A nanobody against a VapC-family toxin

The target is a VapC-family toxin of a type II toxin-antitoxin system from Cytophagales, and the sequence used may be one domain of it. VapC toxins are typically ribonucleases held in check by a partner antitoxin. The binder is a nanobody of 118 residues, numbered sequentially along the chain rather than by an antibody scheme.

Target sequence: MAAGYLSDTNTLIDYLSEKYPTQALEWLDGIYETEAAISVINQIEALGFNFENPEEEQKCLQFVDASVIYPLDDEVVSRTIQLRKQVKIKLPDAIVAATALVHDLQLISRNTADFNKISGLVVINPYELPQS

Starting nanobody: QVQLVETGGGLVQPGGSLKLSCAASGSSFLLPIVGWYRQAPGKQRELVATMLGNIVIDSEDSVKGRFTISRDNAKNTVYLQMNSLKPEDTAVYYCNARHLVRSSIQYWGQGTQVTVSS

Predicted structure:
């Protein structure tokens, strides 16, 4: 079963660090129980991050290793170009959004302000999940 | 819900071998840290060996070279091959699985007794 969600880099870092409220952590636990999905951009950003805590670095390595990683293929490239002509958005974010759109995934991200500009993209911020 | 069931314990003579198995049921996608611990009577539970994914990441010095942890992901099973057993290896052996991220989430089996005596 393909994952219905794509996680951005901040989502990985916040989840790995247990920064989310308990309800959000439990929601993400359910999503990640079978698999996590990220863009190759998120792989690069996450593994290029300078962790001060070696345990957090190992968690990140294992999480990324277990994830489905969507490549920057021709279809994603074309969609990224289209998005950058339509909205002002930084290139890494455009690639992540394009990946979600191409693969019909919901984007998990706390950065809703930048992504809400993109038509057709469903963005879910774990910090803002409904109570109950 | 993850459940762990250990098997393979028993009575063995010094110098003998045993292979413990730990069958896991339920989802284990984010439980890549698996391990074996043991507890002798009157002592604290101590680490024997752990794996992260398919890589052994820790092993107690007293068992190095004698005990080998391994796993079979297709069968969702973790093994502990114990060779050259000594009386001091006598303990209840517990299988453990830990969530990759959530430090409060881990699971223990009920244990299997290993007794090494002549």

Every structure here is a computed model, and every effect on binding is read from a computational score, not from an experiment. Whether any of these designs binds in reality is unknown.

The starting design meets the target mainly through two loops. In CDR1, binder F29 lies against target Y32, E33, T34, E35 and A66, and its neighbor L30 against target Y32 and F63. Binder S27 hydrogen-bonds to the backbone of target E33. In CDR3, L100 rests on target K59, Q62 and F63, while V101 sits among target Y15, L16 and E18. Next to them, binder R102 forms salt bridges with target E18 and D29 and also contacts L25. The target's surface here is mostly helical, with greasy patches set among acidic side chains. Each step below changes the working design, meaning the best one so far.

The first step is V101T, in CDR3. The valine fills a spot lined by target Y15, L16 and E18. The mutant is inferior by the score, and the model does not place T101 with confidence. Threonine is close to valine in size but more polar, which probably suits this largely greasy spot less well. The starting design remains the working design.

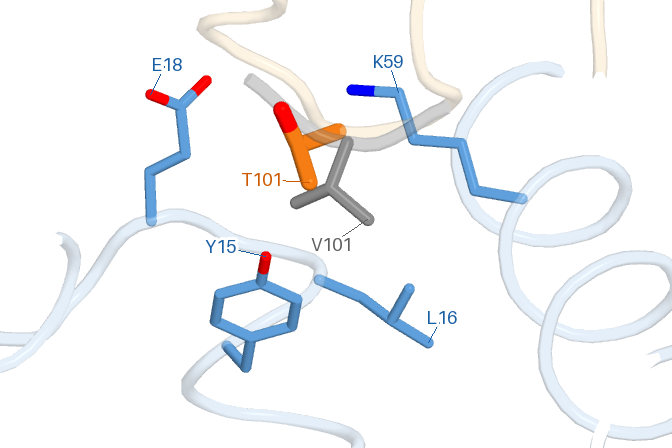
Close-up of V101T, laid onto the earlier design's pose, with target residues Y15, L16, E18 and K59. In every panel, a dashed line is a polar contact in that particular model; some don't hold up in repeat predictions, and the text doesn't count them.

Step 2 joins two CDR3 mutations, L100I+R102Y. L100 covers target K59, Q62 and F63, and R102 pairs with the acids E18 and D29. The double mutant is predicted to bind worse, with neither new side chain reliably placed. Tyrosine has no positive charge to offer the two acids, a likely cost, though the pair does not show how much each mutation contributes. The working design is unchanged.

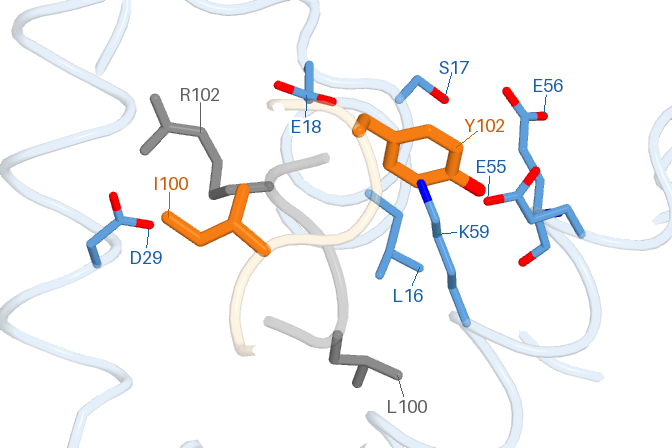
Close-up of L100I+R102Y, laid onto the earlier design's pose, with target residues L16, S17, E18, D29, E55, E56 and K59.

Step 3 is F29R, in CDR1, where the phenylalanine lies against target Y32, E33, T34, E35 and A66. This variant ranks worse, and the arginine's position is uncertain in the model. In this pose the loss of a broad aromatic contact seems to outweigh any attraction between arginine and the nearby glutamates. The phenylalanine stays.

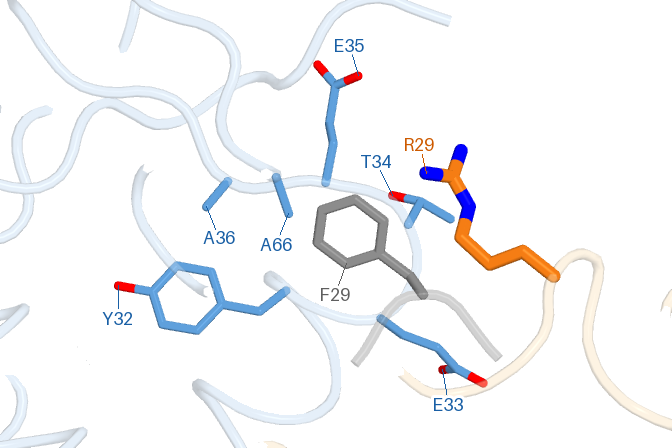
Close-up of F29R, laid onto the earlier design's pose, with target residues Y32, E33, T34, E35, A36 and A66.

Step 4 is S28K, also in CDR1, at a serine with no steady contact to the target. By the score it is level with the working design, which is therefore kept. K28 finds no steady partner either, so its added charge probably has little to act on. Elsewhere, binder L100 gains a contact with target L16 and F29 loses one with E35.

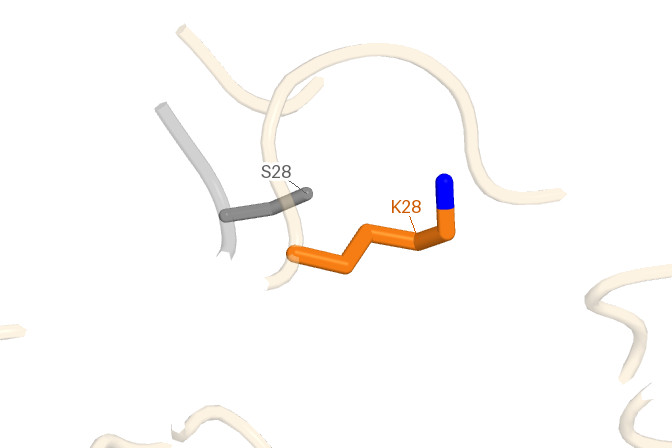
Close-up of S28K, where no target residue is close enough to be drawn.

Step 5 combines S27T in CDR1 with L100F in CDR3. S27 hydrogen-bonds to the backbone of target E33, and L100 covers target K59, Q62 and F63. A predicted loss follows, and neither replacement settles into a dependable position. Phenylalanine is bulkier than leucine and may fit poorly beside F63, but the serine changed as well, so the cause stays open. Neither mutation is carried forward.

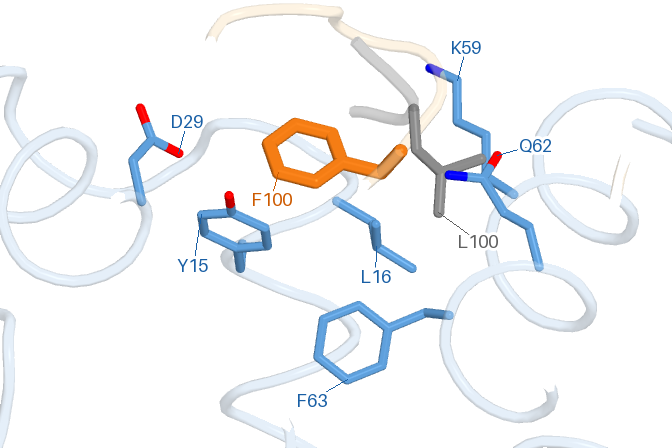
Close-up of L100F, from the step S27T+L100F, with target residues Y15, L16, D29, K59, Q62 and F63.

Step 6 is R102G, which tests the CDR3 arginine alone. R102 holds salt bridges to target E18 and D29 and touches L25. Its removal makes the design inferior by the score. Glycine has no side chain with which to answer the two acids, the simplest likely reason for the loss. R102 is retained.

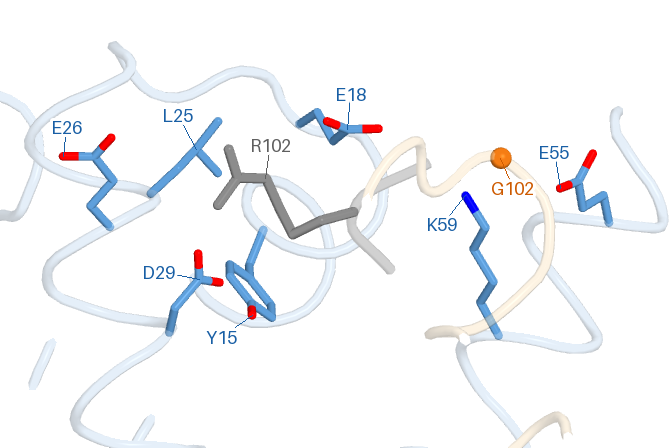
Close-up of R102G, laid onto the earlier design's pose, with target residues Y15, E18, L25, E26, D29, E55 and K59.

Step 7 places two arginines side by side in CDR1, F29R+L30R. F29 spans target Y32 to E35 and A66, and L30 touches target Y32 and F63. The double mutant is predicted to bind worse, and the model is unsure of both arginines. Two greasy contacts are exchanged for two charges, probably a poor trade in this pose, though the share of each is not resolved. The working design stands.

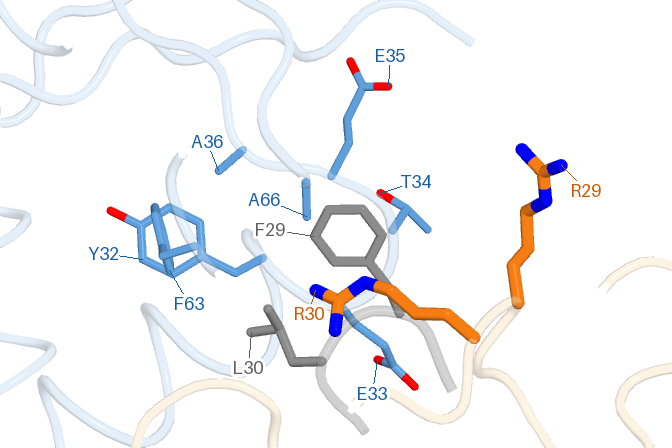
Close-up of F29R+L30R, laid onto the earlier design's pose, with target residues Y32, E33, T34, E35, A36, F63 and A66.

Step 8 pairs P32A in CDR1 with L100I in CDR3. P32 only grazes target Q62, while L100 covers K59, Q62 and F63. This variant ranks better and becomes the working design. I100 keeps Q62 and F63 but loses K59, and A32 has no steady contact. The whole pose shifts: binder S28 now hydrogen-bonds to target E33 through both its backbone and its side chain, and L31 reaches Y32, while S27 gives up its bond to the E33 backbone and F29 leaves Y32 and E33. The gain may come from this rearrangement, and neither mutation can claim it alone.

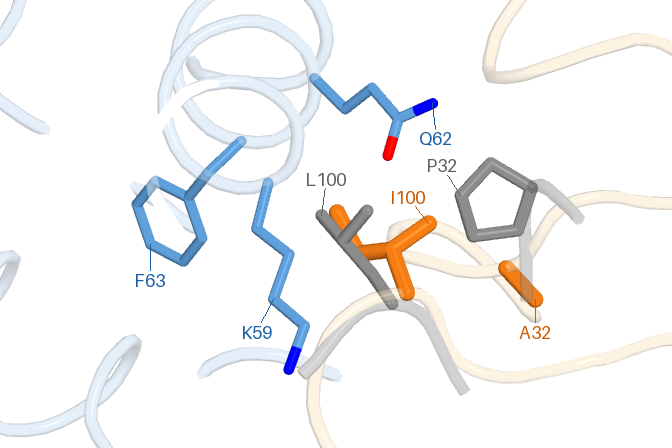
Close-up of P32A+L100I with target residues K59, Q62 and F63.

Step 9 is I100P+R102K, both in CDR3. I100 touches target Q62 and F63, and R102 pairs with E18 and D29. By the score the result is far inferior, and neither new residue is confidently placed. Lysine keeps the positive charge, but proline restricts the backbone and may disturb the loop; the two effects cannot be separated here. I100 and R102 remain.

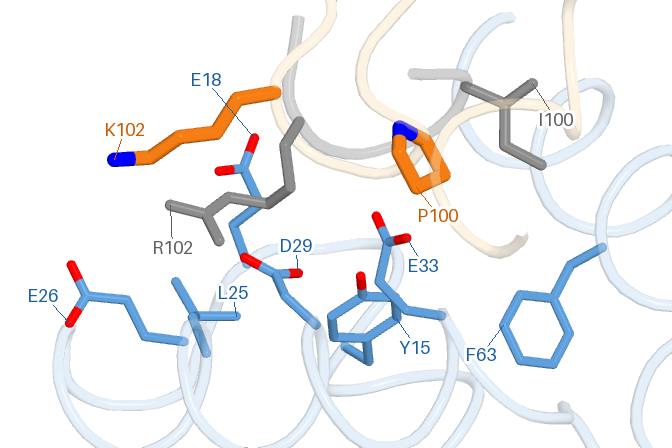
Close-up of I100P+R102K, laid onto the earlier design's pose, with target residues Y15, E18, L25, E26, D29, E33 and F63.

Step 10 combines F29R in CDR1 with L52I in CDR2. In the shifted pose F29 makes only slight contact with target E33, and L52 rests on Q62. The pair is predicted to bind better, and both mutations are carried forward. The side chain of R29 hydrogen-bonds to the backbone of target Y32 and A66, and I52 touches Q58 as well as Q62. L30 regains Y32 and F63, and I100 regains K59, while S27 and S28 lose hydrogen bonds to E33. With little aromatic contact left to lose, arginine's polar reach probably costs less here than in the original pose, but L52I may share in the gain.

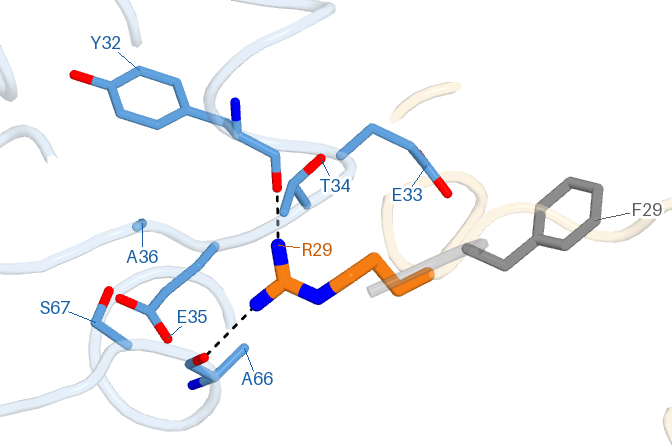
Close-up of F29R, from the step F29R+L52I, with target residues Y32, E33, T34, E35, A36, A66 and S67.

Step 11 returns to S28K. The serine now hydrogen-bonds to target E33. The mutant is superior by the score and becomes the working design. K28 forms a salt bridge with E33 and lies against it, a natural match of opposite charges that the original pose did not offer. Around it, A32 gains Q62, I52 gains K59 and I55 gains Q58, while L30 loses Y32 and S103 loses a hydrogen bond to E18.

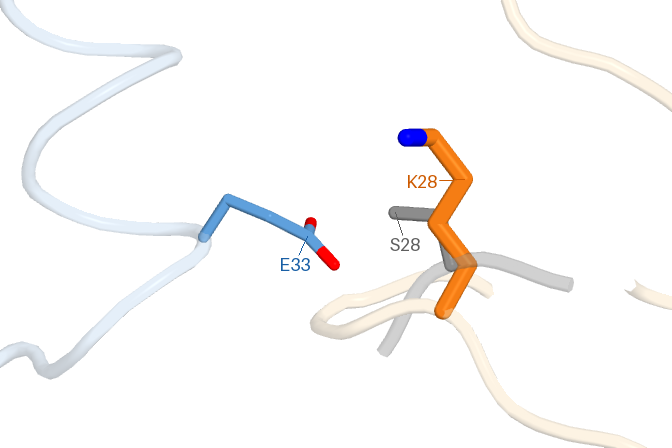
Close-up of S28K with target residue E33.

Step 12 is G53T+I55R, in CDR2. G53 lightly touches target Q58 and Q62, and I55 lies on Q58. The pair ranks far worse. R55 does find a salt bridge, to target D65, and I52 reaches A66, but the pose shifts and T53 only skims T34 and A66. K28 loses its salt bridge to E33, and R29 its hydrogen bonds to the backbone of Y32 and A66. One new charge pair apparently does not repay those losses. Both residues revert.

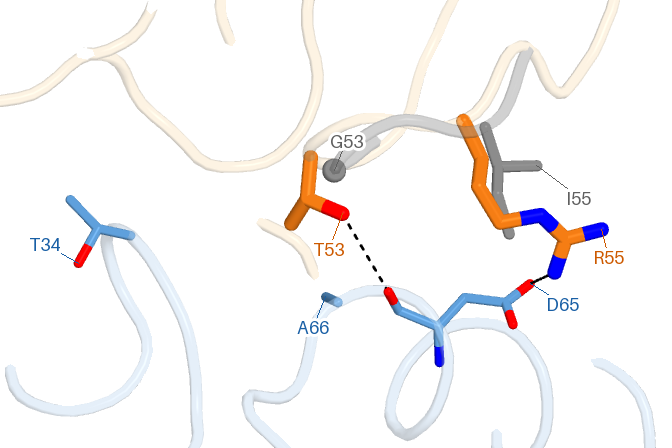
Close-up of G53T+I55R, with the old binder laid onto the new pose and target residues T34, D65 and A66.

Step 13 is I52N alone, at a CDR2 residue that covers target Q58, K59 and Q62. The predicted loss is large. N52 makes a hydrogen bond to Q62, but the greasy contacts at this position vanish, and asparagine is probably too polar to replace them. K28 also loses its salt bridge to E33, despite small gains by R29, L30 and V101. I52 stays.

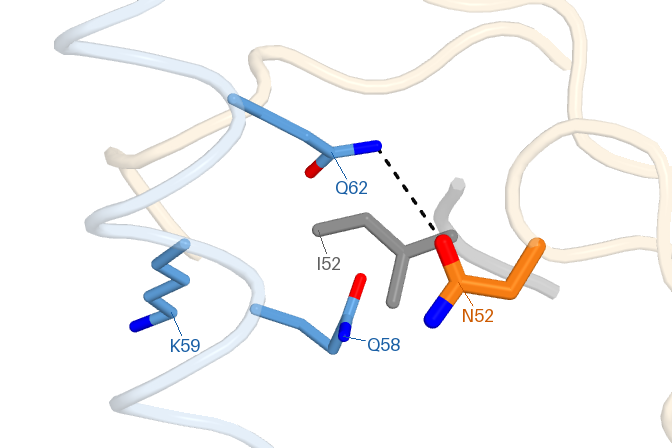
Close-up of I52N with target residues Q58, K59 and Q62.

Step 14 is I52M+N54S, also in CDR2. I52 covers target Q58, K59 and Q62, and N54 merely brushes Q58. This variant is far inferior by the score. M52 keeps Q58 and Q62 but not K59, and S54 has no steady contact. The K28 salt bridge to E33 is lost again, along with contacts from A32 to Q62 and I57 to E55. Methionine's longer, more flexible chain may fit less well, though N54S could contribute. The working design holds.

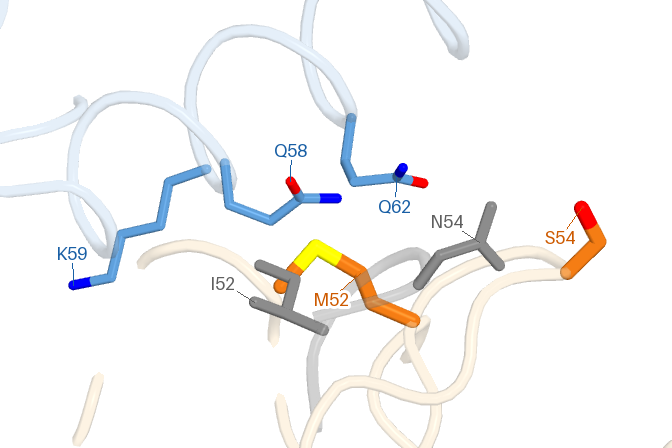
Close-up of I52M+N54S with target residues Q58, K59 and Q62.

Step 15 is G53V+I57L, again in CDR2. G53 lightly touches target Q58 and Q62, and I57 lies against E55. The pair is predicted to bind far worse, with both new side chains poorly defined. Valine adds bulk where glycine has none, a plausible source of strain, but I57L changes at the same time. Neither is kept.

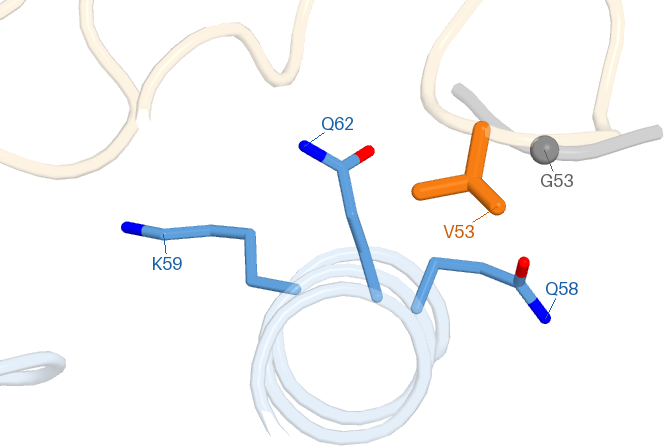
Close-up of G53V, from the step G53V+I57L, with target residues Q58, K59 and Q62.

Step 16 is I52L+I100V, across CDR2 and CDR3. I52 covers target Q58, K59 and Q62; I100 touches K59, Q62 and F63, and its backbone hydrogen-bonds to K59. The double mutant ranks worse. L52 keeps all three of its contacts, whereas V100 keeps only K59. Valine is smaller than isoleucine, which probably explains the lost reach, though not necessarily the whole result. Both isoleucines remain.

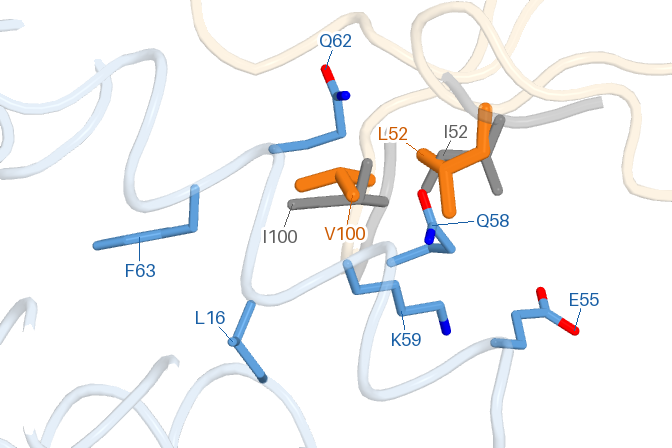
Close-up of I52L+I100V with target residues L16, E55, Q58, K59, Q62 and F63.

Step 17 is L30I+G53S. L30, in CDR1, lies on target F63, and G53, in CDR2, lightly touches Q58 and Q62. By the score this is far inferior, and neither new residue has a trustworthy position. Both changes are small, and the contacts do not explain so large a loss. The working design is unchanged.

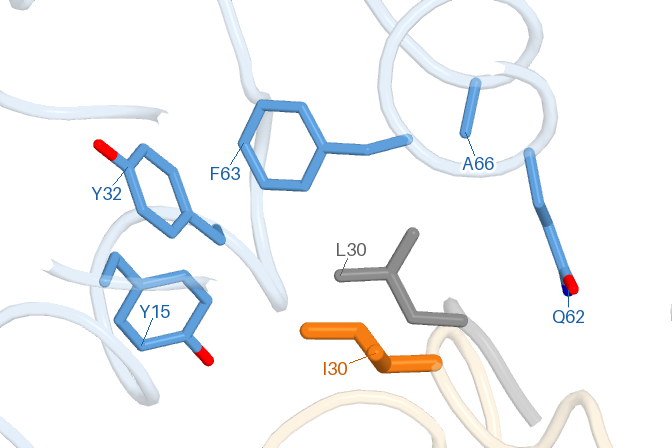
Close-up of L30I, from the step L30I+G53S, with target residues Y15, Y32, Q62, F63 and A66.

The best design is therefore the one reached at step 11, carrying S28K, F29R, P32A, L52I and L100I. It ranks far better than the start, and the model's confidence in its interface is moderate.

Final nanobody: QVQLVETGGGLVQPGGSLKLSCAASGSKRLLAIVGWYRQAPGKQRELVATMIGNIVIDSEDSVKGRFTISRDNAKNTVYLQMNSLKPEDTAVYYCNARHIVRSSIQYWGQGTQVTVSS

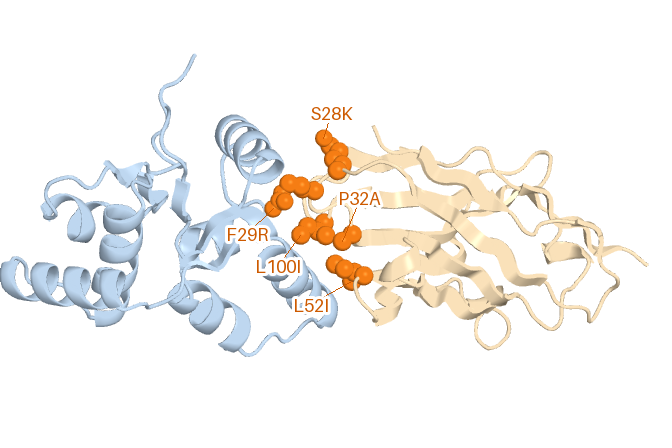
The whole final complex, with the target in pale blue, the binder in pale orange, and the side chains that differ from the start as orange spheres.

What does this target want from a binder? The predictions favor greasy side chains of the right shape over the helix that carries target Q58, K59, Q62 and F63. Isoleucine at 52 and 100 serves there in the best design: asparagine at 52 is predicted to be much worse, and methionine or leucine at 52 and proline or valine at 100 did not help in the pairs tried. Isoleucine at 100 also failed once, beside R102Y, so it is no guarantee by itself. L30 is best left alone, as is V101, whose spot by Y15 and L16 did not favor threonine.

The acids call for positive charge. Arginine at 102 answers E18 and D29, and its loss to glycine is costly by the score; lysine there was tried only beside a proline, so it is not fairly judged. Lysine at 28 suits E33, and arginine at 29 can reach the backbone of Y32 and A66, but both helped only after the pose had shifted. The same mutation can fail in one pose and pay in another, so a rejected idea deserves a second look once the interface moves.

The predictions also advise against disturbing CDR2 around G53. Threonine, valine and serine there all came with large predicted losses, though always beside a second mutation, so glycine's own importance is likely rather than shown. Nor is a new salt bridge enough if, as with I55R, it comes with the loss of contacts already in place.